A phenylalanine on a β-strand, with an isoleucine close by and a proline just after it, is the most distinctive residue of the site considered here on a DUF4440 domain-containing protein from Actinomycetes. Around it lie further strands, a helical stretch and the C-terminal tail of the chain. The binder is an antibody Fv. All structures and effects below are computed by a structure prediction model rather than measured, and real binding may differ.

Target sequence: MTETTTARDFFDTYTRALLDRDATAIADLYAVPALIEFPGQAVAVSDRAQTEAFFAAAVGQYAGVNEARAEIDVIAETGHSRWVDVRWLHDGEPAERFVYQLVLTEGRWEIAVLTPMDT

Starting Fv: VH: QVQLVQSGAEVKKPGASVKVSCKASGYIGIFRPLHWVRQAPGQGLEWMGWITFFASVANYAQKVQGRVTMTADTSTSTAYMDLRSLRSDDTAVYYCARDSRRRGLDVWGQGTTVTVSS VL: DIVMTQTPLSLSVTPGQPASISCKSSQSLLYVGGKYYLYWYLQKPGQPPQLLIYEASSRASGVPDRFSGSGSGTDFTLKISRVEAEDVGIYYCMQNNGVTATFGQGTKVEIK

Predicted starting complex, target first:
Amino acid sequence: MTETTTARDFFDTYTRALLDRDATAIADLYAVPALIEFPGQAVAVSDRAQTEAFFAAAVGQYAGVNEARAEIDVIAETGHSRWVDVRWLHDGEPAERFVYQLVLTEGRWEIAVLTPMDT
Amino acid sequence: QVQLVQSGAEVKKPGASVKVSCKASGYIGIFRPLHWVRQAPGQGLEWMGWITFFASVANYAQKVQGRVTMTADTSTSTAYMDLRSLRSDDTAVYYCARDSRRRGLDVWGQGTTVTVSS
Amino acid sequence: DIVMTQTPLSLSVTPGQPASISCKSSQSLLYVGGKYYLYWYLQKPGQPPQLLIYEASSRASGVPDRFSGSGSGTDFTLKISRVEAEDVGIYYCMQNNGVTATFGQGTKVEIK
Repeated sequence: MTETTTARDFFDTYTRALLDRDATAIADLYAVPALIEFPGQAVAVSDRAQTEAFFAAAVGQYAGVNEARAEIDVIAETGHSRWVDVRWLHDGEPAERFVYQLVLTEGRWEIAVLTPMDT
Repeated sequence: QVQLVQSGAEVKKPGASVKVSCKASGYIGIFRPLHWVRQAPGQGLEWMGWITFFASVANYAQKVQGRVTMTADTSTSTAYMDLRSLRSDDTAVYYCARDSRRRGLDVWGQGTTVTVSS
Repeated sequence: DIVMTQTPLSLSVTPGQPASISCKSSQSLLYVGGKYYLYWYLQKPGQPPQLLIYEASSRASGVPDRFSGSGSGTDFTLKISRVEAEDVGIYYCMQNNGVTATFGQGTKVEIK
């Protein structure tokens, strides 16, 4: 994703990668390092192969998902960072909500932080 | 659309271990907690902990800390609860349940009866 | 740990009459946006628990409007406006703060 990429363009690309169950394409959209926040603990993902392995194991969950849509709210941004509240719908039904930090590194936007939210 | 199907009933002796499985069909989400809850005969519900499929991140109830290990195999969408050093008061029905976060535990497995007897 | 205390532990109700169950938490359950992470479940004989009420007062899908939840802070109530035969079972309140979950002791509701 390039410097001019909008948040919508980013999540359109991410949505296609998820629906295609393409772990390589998904991993290309994550920063190294990236931080995943859980209640009481946080997981640092320290290399791209780790990210790809996590998603390679997980993408089968999308086999029954025909459509996915990201409802995007950019809650804060500057030239190198965007904080985005995303509500995911699967086949028209609410599925997940995450807050993401996207960061611009060497001309590419990537997910640096992911926090699961209440829906 | 999400269903949780648990492994079958187990009969164990004191001191043994038991491993109960919970297989999800449909989208469960690798970041969404899956809870384990047990219920001894004639008793109330007792929370045991939760696990996520992402890196098997888990949190355990203090009462079972040290005797329970929760794991998850994301590729098969199956979570496991391994309870060690079994005692007679571990006799219970063990449930897995999906956390929808806002809506609490909205999808439950059918339960797995574990009987610990000499 | 947050302790959840239910009263009464047993309730015998004439069909068509109201029932009321109290749940008290050892700590405030107030979270973001005025929400309370307080839930009510019904466990019918031989079945897993089923969600009735989430966020203290919101009915889950398919739950009849004779069930209502209320309360704030540490004090919560489940009301059944007209108890029917199918409402027999054990009612549990639960808190779920995202780190741990805790159930009340349960309230057995029977028809007399």

Heavy- and light-chain residues carry the prefixes H: and L:, and unprefixed residues belong to the target; numbering is sequential along each chain. At the outset, H:Phe31, H:Thr52, H:Phe54 and H:Val57 surround that phenylalanine, Phe38. Each mutant is compared with the parent sequence, meaning the best design so far.

The first mutant combines H:Y27R, H:I30M and H:A55W, and ranks far lower. In the parent's CDR-H1, H:Tyr27 lies against Gln61, Tyr62 and His90 and hydrogen-bonds to Glu96, while H:Ile30 meets Ala58; in CDR-H2, H:Ala55 grazes Phe54. The mutant cannot be placed reliably on the target. Loss of the tyrosine ring is a plausible cause, but the changes cannot be separated.

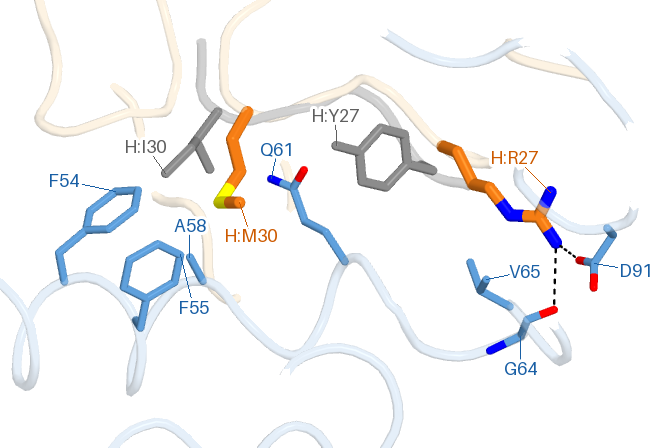
H:Y27R and H:I30M, with old side chains in gray, new ones in orange, and target residues including Phe55, Ala58 and Gln61 in blue. Each close-up shows one of several predicted models, with close polar atoms joined by dashes; the discussion ignores those that don't recur across predictions.

With H:P33E and H:D99N, predicted affinity is essentially unchanged. Neither original residue engages the target steadily. H:Glu33 now touches Pro39, as does H:Trp50, while H:Asn99 in CDR-H3 stays out of contact. Covering more of this proline appears to offer little net gain, and the parent sequence stays.

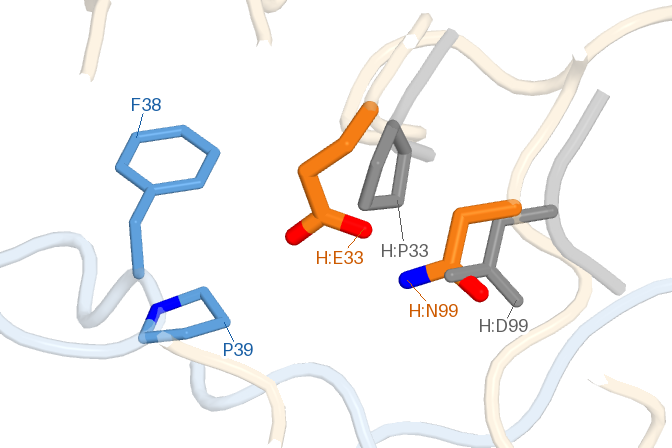
H:P33E and H:D99N, shown with Phe38 and Pro39.

The calculation is indifferent to H:L34I, H:A55G and L:G98A, which are not kept. The methyl group of L:Ala98 in CDR-L3 firms up a marginal contact with Pro39. H:Ile34 makes no lasting contact, and H:Gly55 only skims Phe54, as the alanine does.

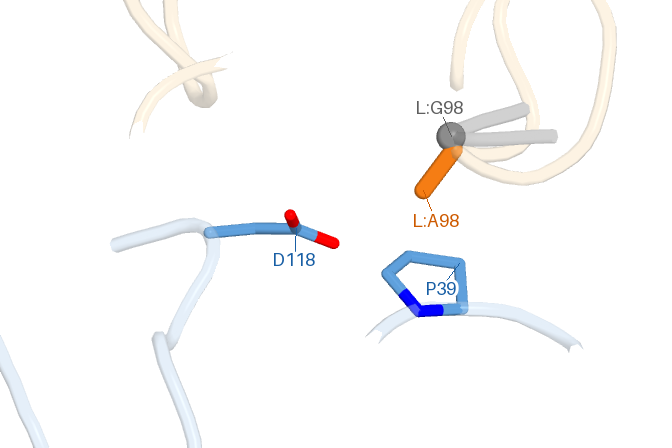
L:G98A, shown with Pro39 and Asp118.

A mutant carrying H:T52D, H:F54Q, L:Y37L and L:V99I is strongly disfavored. In the parent, H:Thr52 rests on Phe38, and H:Phe54 sits among Ile36, Phe38, Val43 and Phe54, whereas the light-chain positions contribute little contact. No dependable binding mode emerges, probably because a carboxylate and an amide are costly to strip of water against such a nonpolar surface.

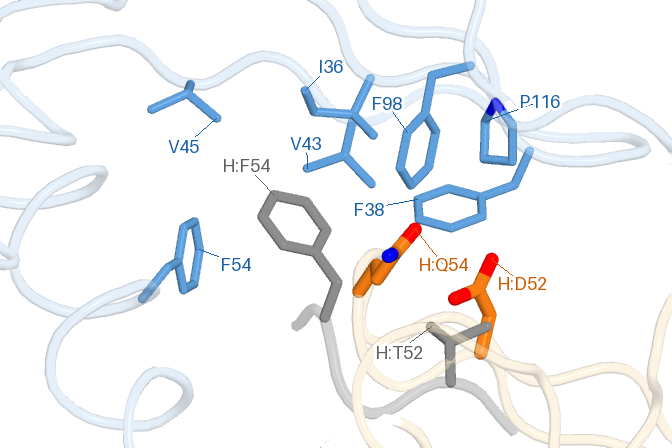
H:F54Q and H:T52D laid onto the parent's pose, with Ile36, Phe38, Val43 and Phe54.

When H:A55F is paired with L:G33N, the modelled interface improves. The phenyl ring reaches Val45 and Phe54, where alanine hardly makes contact, and H:Val57 gains a contact with Val43. Since L:Asn33 finds no steady partner, fuller burial of the hydrophobic patch is the likelier explanation. Both changes enter the parent sequence.

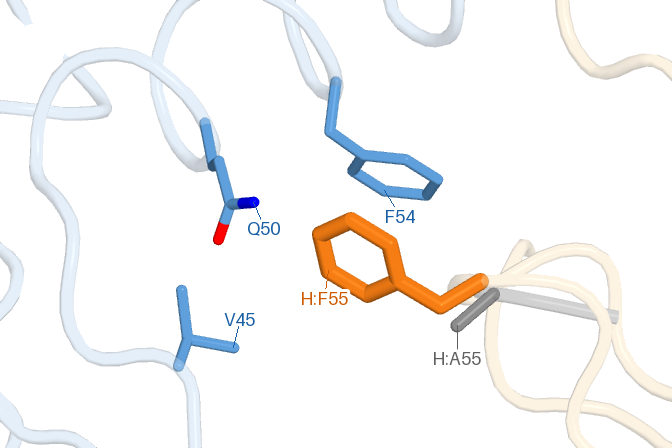
H:A55F, shown with Val45, Gln50 and Phe54.

H:R101Y with L:Y37R leaves the ranking about level. The CDR-H3 tyrosine leans on Asp118 just as the arginine does, and L:Arg37 in CDR-L1 forms a salt bridge to Asp118 from a previously disengaged position. The charges are complementary, yet the pair brings no evident benefit in this pose and is set aside.

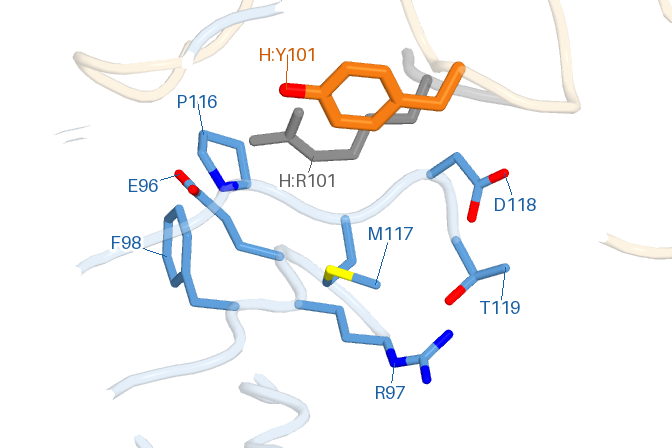
H:R101Y, shown with Glu96, Arg97, Asp118 and Thr119.

Predicted affinity decreases sharply with H:R32F and L:G98L. The parent's H:Arg32 forms a salt bridge with Glu96 and a hydrogen bond to the Ala95 backbone, neither of which a phenyl ring can supply. Leucine may also crowd the space where L:Gly98 brushes Pro39. The mutant's placement is too uncertain to distinguish these explanations.

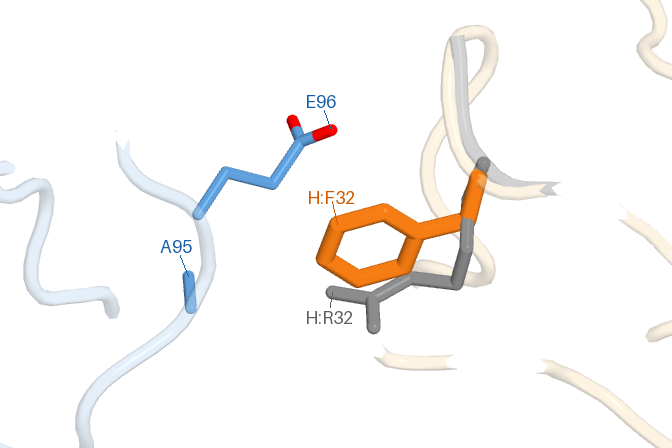
H:R32F, shown with Ala95 and Glu96.

The combination of H:T52I, H:S100D, H:R101Y and L:Y31R ranks higher and becomes the parent sequence. The Fv shifts on the target. Where arginine meets only Asp118, H:Tyr101 extends across Pro94, Ala95, Glu96, Arg97, Asp118 and Thr119 and hydrogen-bonds to the Thr119 backbone. H:Ile52 keeps the Phe38 contact with a fully nonpolar side chain, H:Asp100 has no stable partner, and L:Arg31 gives up the tyrosine's hydrogen bond to Asp118, only grazing the tail.

Elsewhere, Gln61 gains hydrogen bonds with the backbones of H:Gly26 and H:Ile28 and contact with H:Ile30, while H:Arg32 releases Ala95 and Glu96 and H:Phe54 leaves Ile36. Because H:R101Y also occurs in a mutant that ranks level, the gain seems to depend on the accompanying changes and the new pose.

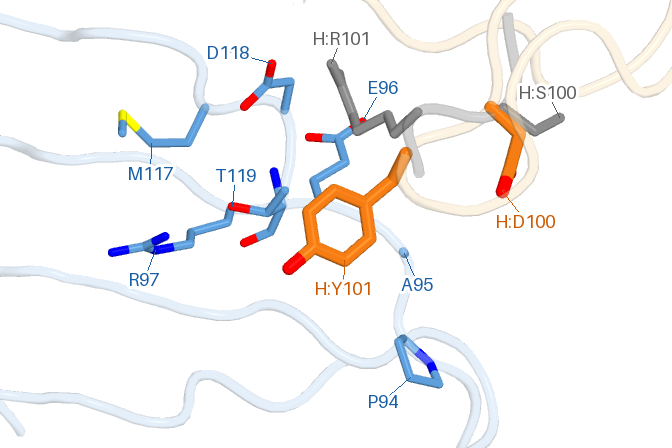
H:R101Y and H:S100D, with the old binder laid onto the new pose beside Pro94 to Arg97 and Met117 to Thr119.

Introducing H:F55A, H:Y101R and L:S58N makes the modelled interface deteriorate markedly. H:Phe55, which now covers Ile36, Phe38 and Phe54, shrinks to an alanine that reaches only Phe38. H:Arg101 exchanges the tyrosine's broad footprint for glancing contacts with Pro39 and the tail, and L:Asn58 in CDR-L2 remains uninvolved. Removing the two rings probably costs more than the adjustments of H:Phe31 and H:Arg32 can recover.

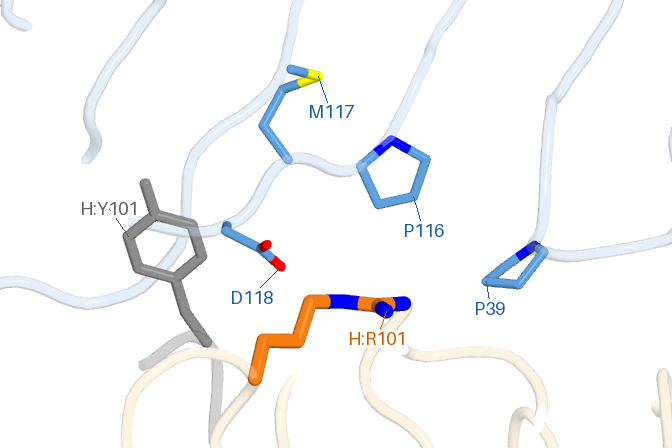
H:Y101R, with the old binder laid onto the new pose beside Pro39, Pro116, Met117 and Asp118.

H:G29N, H:I52L, H:F55L and H:Y101L together are heavily disfavored by the calculation, which finds no convincing complex. Leucine preserves hydrophobicity but may not reproduce the fit of H:Ile52 and H:Phe55 on Phe38, or the flat face of H:Tyr101 along the strand and tail. Asparagine could also disturb the loop where the H:Gly29 backbone bonds to Gln61.

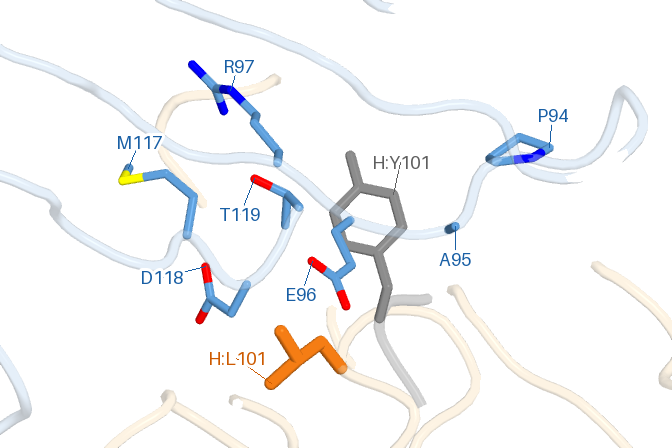
H:Y101L laid onto the parent's pose, with Pro94 to Arg97, Asp118 and Thr119.

For H:L34I, L:V32S and L:Y37R, predicted affinity increases, and all three are carried forward. L:Tyr37 only rests against Thr119; the arginine retains that contact and adds a salt bridge to Asp118 and a hydrogen bond to its backbone. Neither companion contacts the target steadily, so the arginine is the probable source, although indirect effects remain possible. Its lack of benefit in the earlier mutant suggests that the shifted pose presents the acidic tail more suitably.

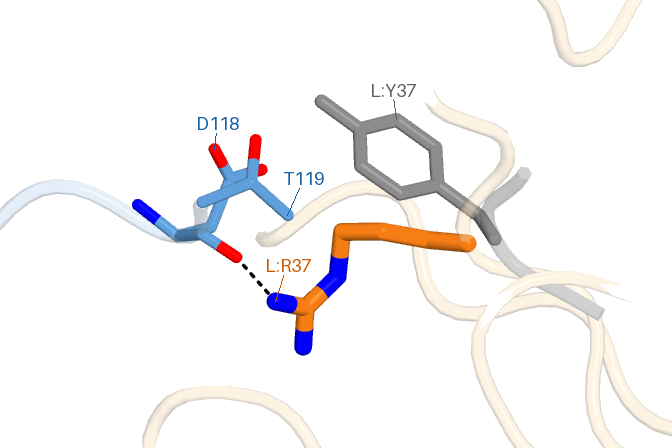
L:Y37R, shown with Asp118 and Thr119.

The mutant with H:G26L and H:V57W ranks far below its parent. The H:Gly26 backbone ordinarily bonds to Gln61, and H:Val57 fits against Phe38 and Gln41. Both replacements add considerable bulk, which may distort CDR-H1 or overfill the edge of the hydrophobic patch, but there is no trustworthy pose in which to check.

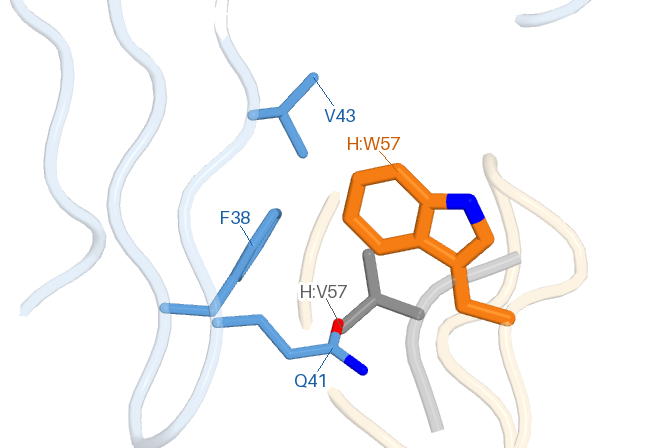
H:V57W, shown with Phe38, Gln41 and Val43.

H:D99N and L:S58N make no appreciable difference to the ranking and are not retained. H:Asn99, unlike the aspartate, hydrogen-bonds to the Thr119 backbone, and L:Gly98 also bonds to that residue, while L:Asn58 again has no partner. However, H:Tyr101 and L:Asn33 lose contacts with Thr119 and H:Arg32 loses its bond to the Met117 backbone, so gains and losses appear to cancel.

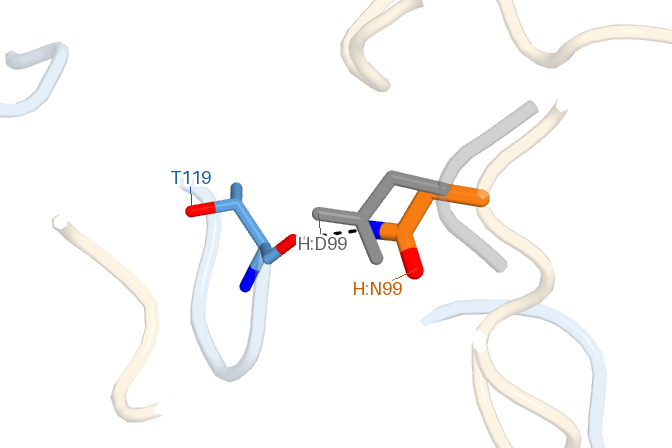
H:D99N, shown with Thr119.

With H:R103N, L:N33Y and L:R37H, predicted affinity decreases. Histidine, shorter than arginine and mostly uncharged, scarcely reaches Asp118, and L:Tyr33 lacks the asparagine's hydrogen bond to Thr119. H:Asn103 trades a faint contact with Pro94 for a hydrogen bond to Asp118, but this and other new contacts with the tail apparently fail to compensate.

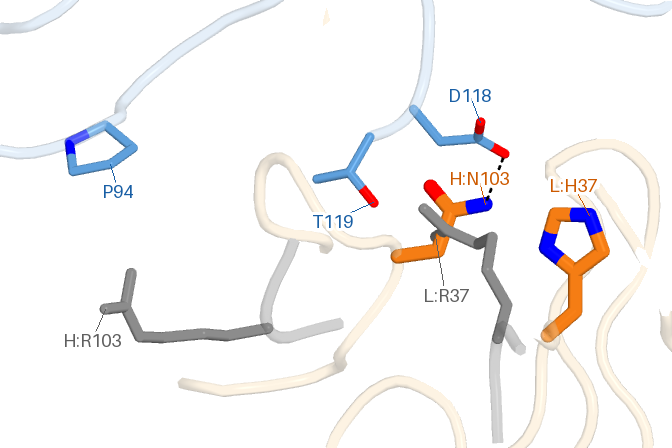
L:R37H and H:R103N, shown with Pro94, Asp118 and Thr119.

The changes H:Y27D, H:G29N, L:R31K and L:V99M yield a much lower rank and no reliable placement. Aspartate removes the ring lying against Gln61, Tyr62 and His90 and would put a negative charge near Glu96. H:Gly29 is again replaced beside Gln61, and lysine may alter the salt bridge that L:Arg31 now makes with Asp118. Any of these could contribute, while L:Val99 has only a slight contact with Pro39 to lose.

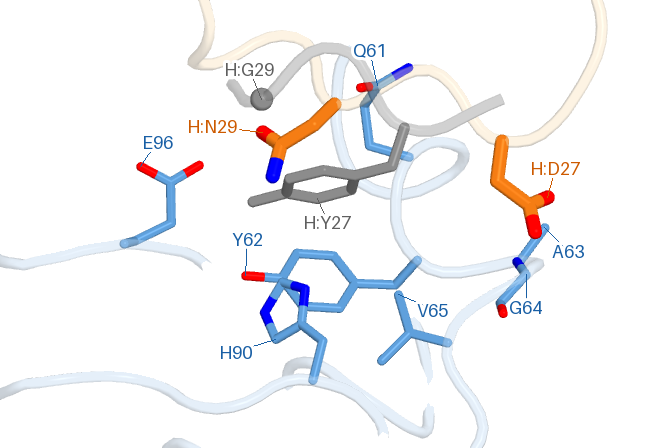
H:Y27D and H:G29N laid onto the parent's pose, with Gln61, Tyr62, His90 and Glu96.

The best design overall therefore carries H:L34I, H:T52I, H:A55F, H:S100D, H:R101Y, L:Y31R, L:V32S, L:G33N and L:Y37R. It ranks far above the starting Fv, and its interface is predicted with confidence.

Final Fv: VH: QVQLVQSGAEVKKPGASVKVSCKASGYIGIFRPIHWVRQAPGQGLEWMGWIIFFFSVANYAQKVQGRVTMTADTSTSTAYMDLRSLRSDDTAVYYCARDDYRRGLDVWGQGTTVTVSS VL: DIVMTQTPLSLSVTPGQPASISCKSSQSLLRSNGKYRLYWYLQKPGQPPQLLIYEASSRASGVPDRFSGSGSGTDFTLKISRVEAEDVGIYYCMQNNGVTATFGQGTKVEIK

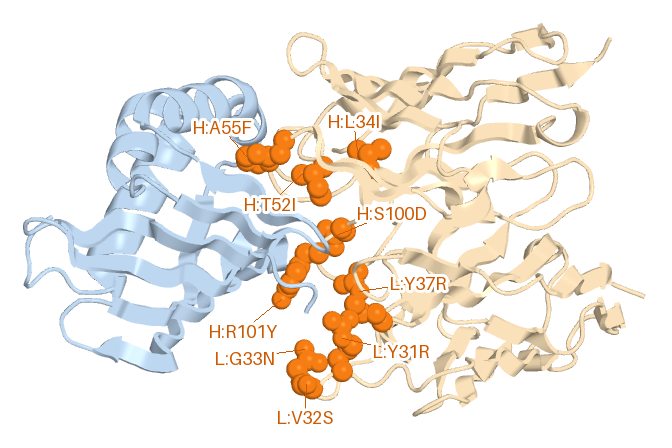
The final complex, with the target in pale blue, the binder in pale orange and side chains that differ from the start as orange spheres.

Against this target, the predictions favor nonpolar cover for Phe38 and its surroundings: aromatic rings at H:Phe31 and H:Phe55, flanked by the smaller, branched H:Ile52 and H:Val57. Along the helix they favor H:Tyr27, which also bonds to Glu96, the hydrophobic H:Ile30 and H:Phe54, and a CDR-H1 that keeps H:Gly26 and H:Gly29 and offers its backbone to Gln61. At the tail they favor H:Tyr101 spanning from the adjacent strand, a hydrogen-bonding side chain at L:Asn33, and positive partners for the acidic residues, with L:Arg37 and L:Arg31 at Asp118 and H:Arg32 at Glu96.

Since every mutant carries several changes, these preferences are inferences. The disfavored mutants put polar groups on the hydrophobic patch, remove interface rings, replace H:Arg32 or L:Arg37, or add bulk at the CDR-H1 glycines or H:Val57. Extra contact with Pro39, or one hydrogen bond traded for another at Thr119, leaves predicted affinity about where it is.